A cysteine in a loop of the target, a DUF1540 domain-containing protein from Bacillota, sat at the heart of this site. Its backbone formed hydrogen bonds with both a histidine and an asparagine of the starting design, a 90-residue minibinder. Every structure here was modeled, and every binding outcome was predicted from those models rather than measured.

Target sequence: MRNRLECSVTACRHNDHNLCDLPGIKVEGPGARESRQTCCESFEPRNGGENSLCSSCGCASAETAIDCKAKNCTYNNDCRCEAECVCVGCSCSDVAGKSGTECCTFRQR

Starting binder: SRRRAEILRMVREIENGGYSQSEIIERLRPLNRAVYAYIDANPDLERSRRLVEEVRERLLRVARRRGDEEIIARVNHMALNHNSYIRSQQ

The binder's helix 2 faced target R13, H14, D16, H17 and D21, while helix 4 lay mainly along L19 to P23 and S61 to T64. Each variant carried mutations in the binder and was compared with the template, meaning the best design so far.

## Variant 1: positions 26 and 81

The first variant combined E to P at position 26 with N to R at position 81. E26, in helix 2, had formed a salt bridge with target R13. N81, in helix 4, had touched target L19 and hydrogen-bonded to the C20 backbone. In this binder, the pair reduced predicted binding. No reliable pose emerged, but proline can disrupt helices, and arginine may have been too long for asparagine's place.

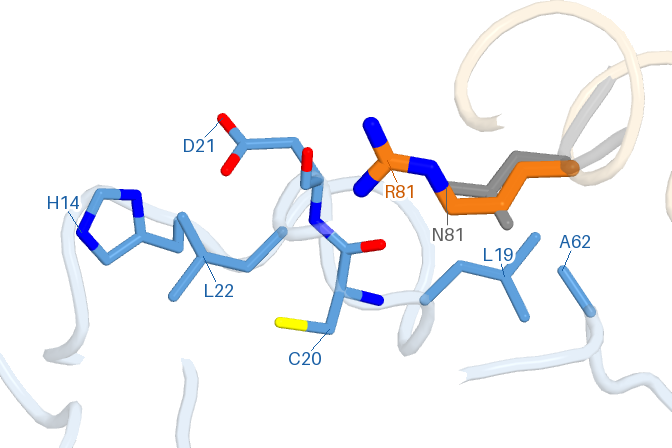
N to R at position 81, overlaid on the template's pose, with the old side chain gray, the new one orange and target residues including L19 and C20 blue. The close-ups each come from a single predicted structure, whose polar contacts are dashed; the text goes by what most predictions agree on, which may be fewer bonds.

## Variant 2: positions 40 and 81

D to R at position 40 replaced helix 2's hydrogen bond partner for target H17, while N to I at position 81 replaced a partner of C20. Relative to the template, these mutations weakened the modeled association. The binder's placement was uncertain, though isoleucine's inability to form side-chain hydrogen bonds was a plausible cost.

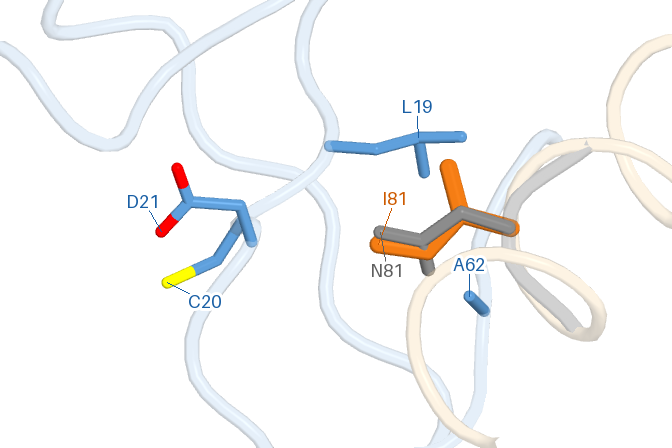
N to I at position 81, overlaid on the template's pose near target L19 and C20.

## Variant 3: positions 32 and 84

N to E at position 32 accompanied S to D at position 84. N32, in helix 2, had grazed target D16. S84, in helix 4, had touched target A62 and hydrogen-bonded to the S61 backbone. Affinity was estimated to be lower than the template's. No dependable complex was found, perhaps because target D16 and D21 repelled the added negative charge.

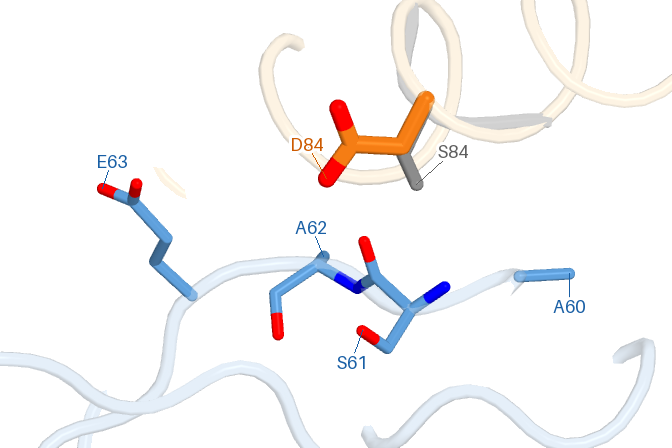
S to D at position 84, overlaid on the template's pose beside target S61 and A62.

## Variant 4: positions 36 and 84

Y to N at position 36 removed a helix 2 ring resting against target D16 and H17, and S to Y at position 84 added one beside S61 and A62. Together they were predicted to reduce binding. The new contacts were unresolved, leaving lost packing and crowding as possible causes.

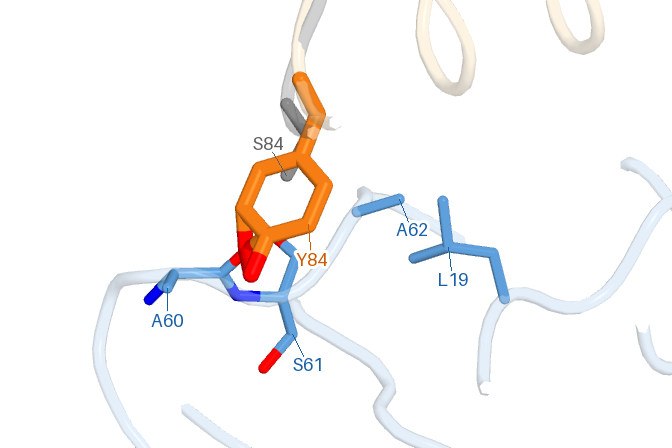
S to Y at position 84, with target L19, S61 and A62.

## Variant 5: positions 32 and 47

N to R at position 32, at the edge of target D16, came with R to E at position 47, a helix 3 site without lasting target contact. The computed association was weaker than the template's. With no trustworthy pose, contacts could not explain this or separate the two mutations.

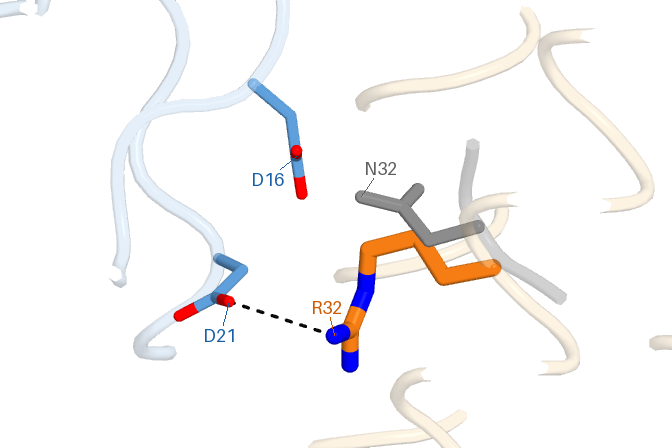
N to R at position 32, with target D16 and D21.

## Variant 6: positions 77 and 84

H to F at position 77 joined S to W at position 84, beside target S61. H77, in helix 4, had hydrogen-bonded to the backbone of target C20, L22 and E63 while nestling against D21, L22, P23 and T64. Estimated affinity fell below the template's. The pose was unclear, but phenylalanine lacks histidine's hydrogen-bonding nitrogens, and tryptophan may have been too bulky.

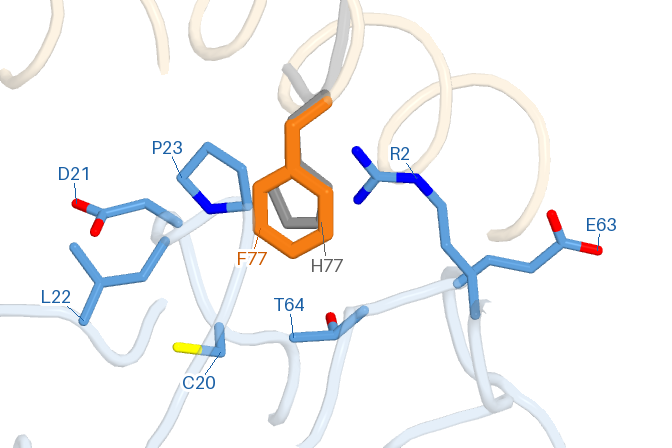
H to F at position 77, overlaid on the template's pose among target C20, L22 and E63.

## Variant 7: positions 77 and 84

H to L at position 77 and S to N at position 84 changed the same partners of the target backbone. In this binder, they lowered predicted binding. No clear arrangement emerged. Leucine, like phenylalanine, probably could not satisfy the polar groups that histidine had engaged.

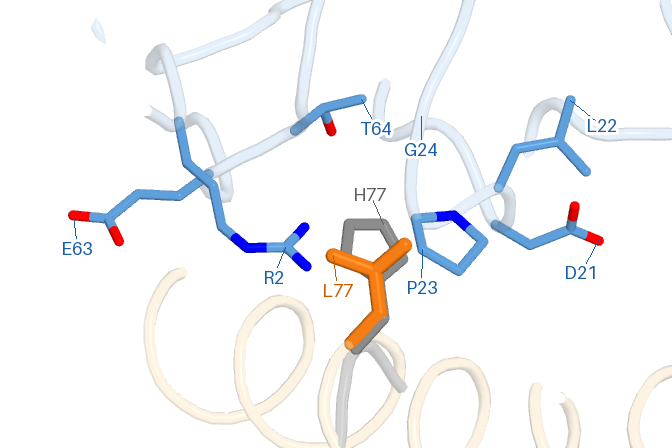
H to L at position 77, overlaid on the template's pose near target L22, P23 and E63.

## Variant 8: positions 81 and 85

N to R at position 81, facing target L19 and C20, returned with Y to F at position 85, where helix 4 leaned on target H17. Relative to the template, the pair weakened the predicted association. The geometry was uncertain, and arginine's bulk seemed a likelier cause than the missing hydroxyl, though neither was tested alone.

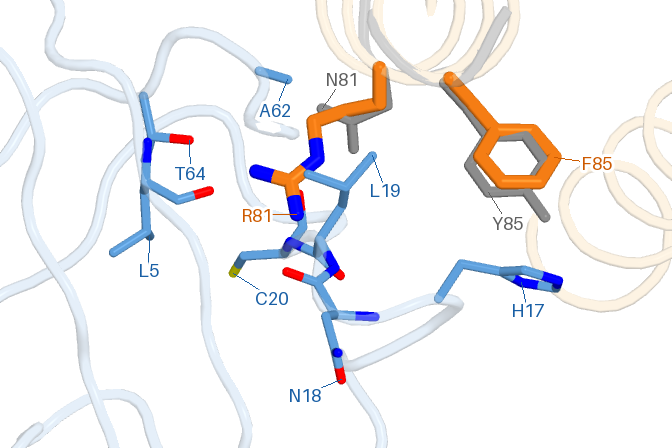
N to R at position 81 and Y to F at position 85, overlaid on the template's pose near target H17, L19 and C20.

## Variant 9: positions 36 and 74

Y to Q at position 36 replaced the ring against target D16 and H17, and R to H at position 74 altered a helix 4 contact with P23. This variant's affinity was estimated to be below the template's. It could not be placed reliably, possibly because glutamine lacked tyrosine's broad packing face.

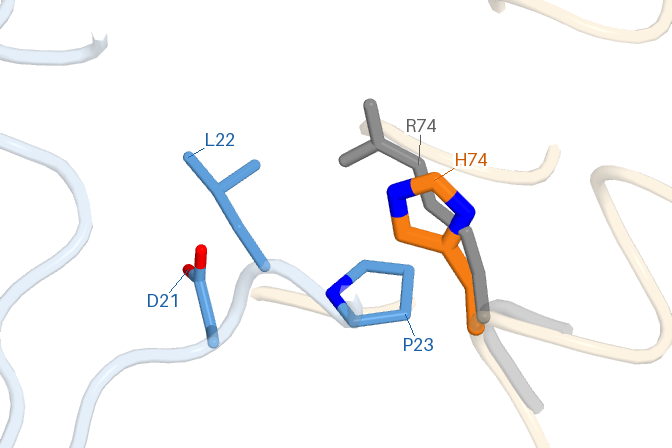
R to H at position 74, with target D21, L22 and P23.

## Variant 10: positions 36 and 81

Y to H at position 36, against target D16 and H17, was paired with N to W at position 81, against L19 and C20. The combination reduced computed binding. New contacts remained undefined, but tryptophan may not have fitted so near the target backbone.

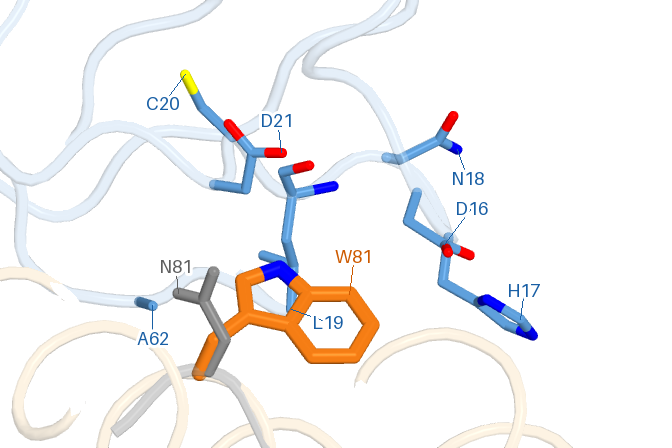
N to W at position 81, overlaid on the template's pose near target L19, C20 and D21.

## Variant 11: positions 29 and 85

R to Q at position 29 came with Y to N at position 85, the neighbor of target H17. R29, in helix 2, had salt-bridged to target D21 and hydrogen-bonded to H14 and the R13 backbone, despite R13's like charge. The modeled association weakened relative to the template. No pose was convincing, and losing either the charge or the ring could have been responsible.

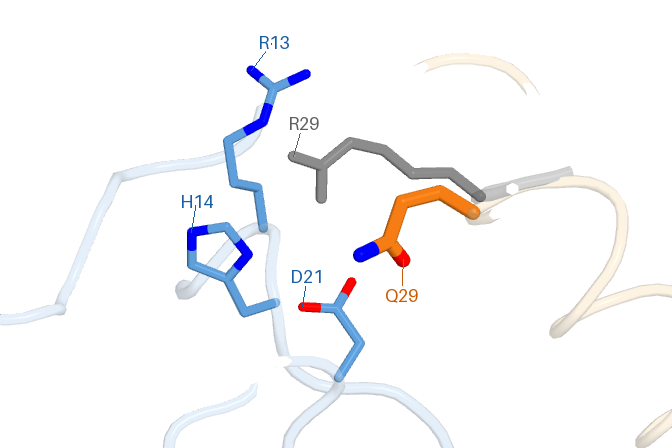
R to Q at position 29, overlaid on the template's pose near target R13, H14 and D21.

## Variant 12: positions 36 and 73

Y to H at position 36 shrank the ring beside target D16 and H17, while A to V at position 73 enlarged a helix 4 residue touching P23. Estimated affinity was lower than the template's. The interface was unresolved, so reduced packing at 36 and crowding at 73 remained guesses.

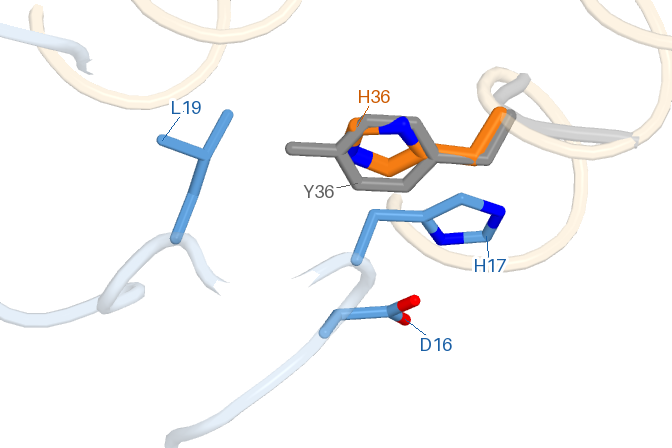
Y to H at position 36, overlaid on the template's pose near target D16, H17 and L19.

## Variant 13: positions 36 and 88

Y to E at position 36, over target D16 and H17, accompanied S to A at position 88, which had only brushed A60. In this binder, the mutations were expected to reduce binding. The model gave no firm placement, but swapping a ring for an acid beside D16 plausibly traded packing for repulsion.

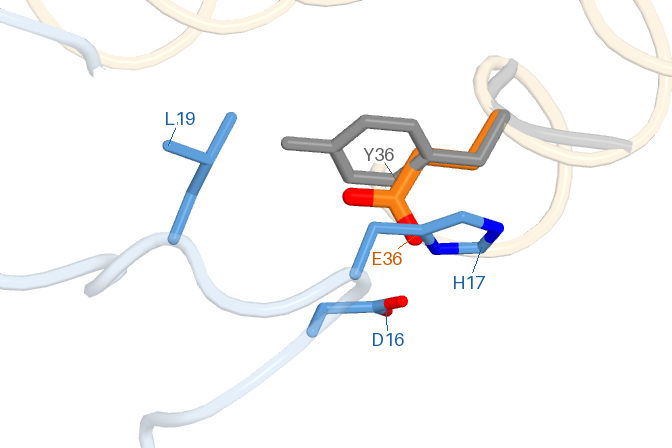
Y to E at position 36, overlaid on the template's pose near target D16, H17 and L19.

## Variant 14: positions 40 and 80

D to Q at position 40 changed the hydrogen bond partner of target H17, and L to F at position 80 enlarged a helix 4 residue skimming A62. Relative to the template, they weakened the computed association. Contacts could not be assigned, though phenylalanine may have crowded the target loop.

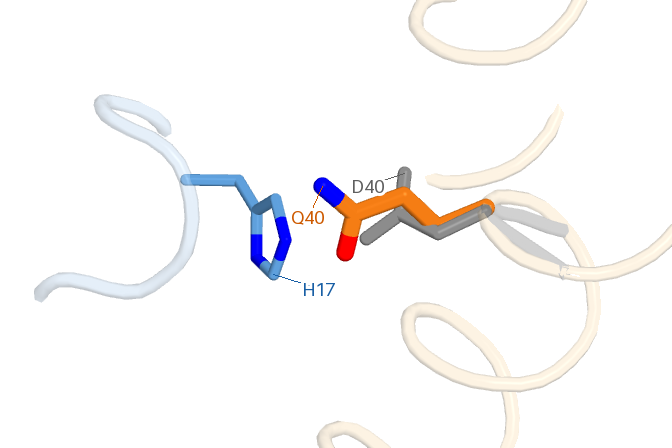
D to Q at position 40, overlaid on the template's pose beside target H17.

## Variant 15: positions 32 and 80

N to R at position 32 and L to A at position 80 replaced residues in glancing contact with target D16 and A62, respectively. Affinity was estimated to be far higher than the template's, and this variant became the new template.

R32 formed salt bridges with target D16 and D21 and lay against D21, while A80 made no lasting contact. Binder R29 lost its hydrogen bond to H14, and S84 its packing against A62. Arginine appeared to suit the acidic patch, yet it had also been present in variant 5. Either the charge reversal at 47 had masked its benefit, or trimming position 80 mattered, or both.

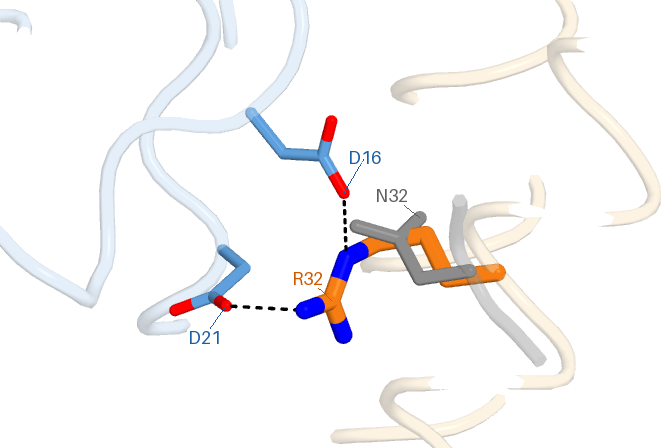
N to R at position 32, with target D16 and D21.

## Variant 16: positions 36 and 85

Y to F at position 36 was combined with Y to H at position 85. In the new template, Y36 rested against target D16, H17 and L19, and Y85 against H17. In this binder, the pair sharply reduced predicted binding and was not kept.

Both new rings retained those partners. Elsewhere, binder R32 lost its salt bridge to D21, S84 its hydrogen bond to S61, and S88 its contact with C59. Hydrogen bonds appeared from R32 to the target's L19 backbone and from D40 to H17. The local contacts did not explain so large a drop, though the wider changes suggested that the binder had shifted.

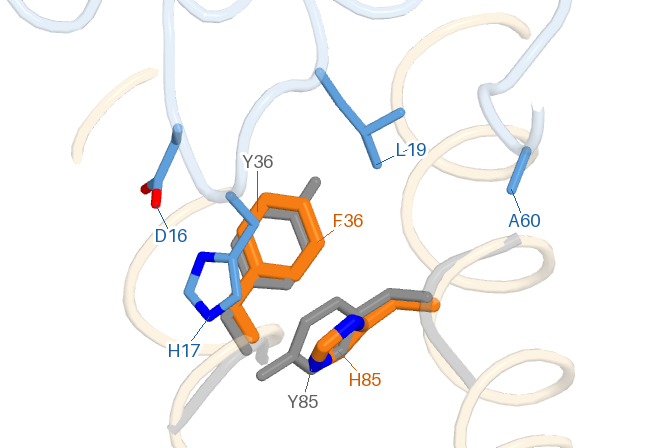
Y to F at position 36 and Y to H at position 85, with target D16, H17 and L19.

## Variant 17: positions 74 and 84

R to Y at position 74 changed a residue touching target P23, and S to V at position 84 replaced the hydrogen bond partner of the S61 backbone. Relative to the template, the mutations strengthened the predicted association, and both were kept.

Y74 covered target L22 as well as P23, and V84 settled against L19. Binder Y36 lost touch with L19, as did S88 with C59 and A60. Added hydrophobic packing probably outweighed the losses, though neither mutation could be credited alone.

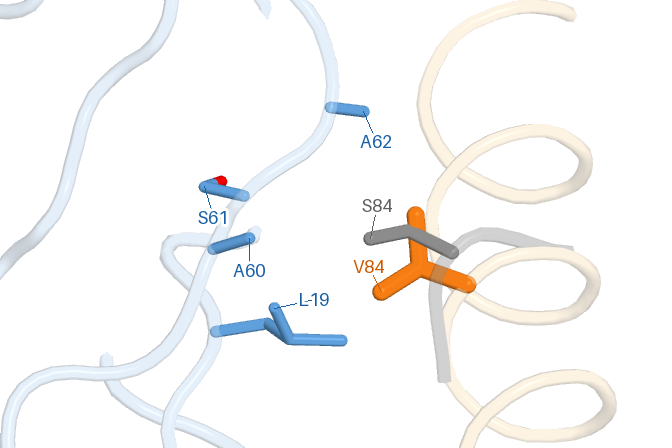
S to V at position 84, with target L19, A60, S61 and A62.

## What the predictions favored

Variant 17 was the best overall, carrying R32, Y74, A80 and V84. It ranked far above the starting design, with a confidently modeled interface.

Final binder: SRRRAEILRMVREIENGGYSQSEIIERLRPLRRAVYAYIDANPDLERSRRLVEEVRERLLRVARRRGDEEIIAYVNHMAANHNVYIRSQQ

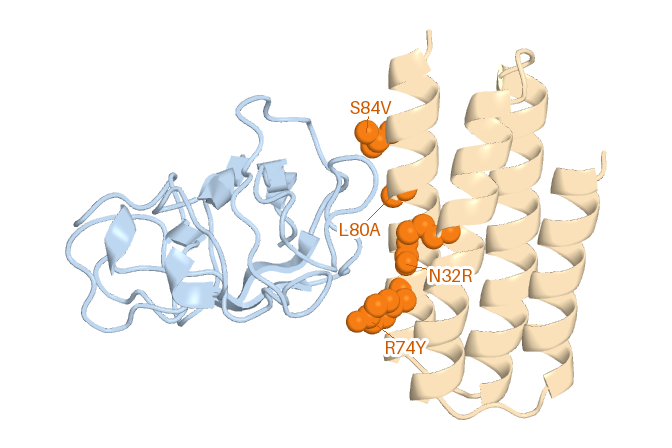
The whole final complex, with the target pale blue, the binder pale orange and side chains that differ from the start as orange spheres.

On helix 2, the predictions favored complementary charges: an acid at position 26 for target R13, and arginines at 29 and 32 for D21. They also favored tyrosines at 36 and 85 around target H17. On helix 4, the preferred pattern was polar H77 and N81 bonding to the target backbone around C20, flanked by packing groups: alanine at 73 and tyrosine at 74 near target P23, and a compact valine at 84 against L19. A small residue at 80 completed the set.

Because mutations came in pairs, these preferences remained inferences. The predictions argued against replacing H77, N81, Y36 or Y85, placing acids opposite target D16 and D21, and putting large aromatic rings at 80 or 84.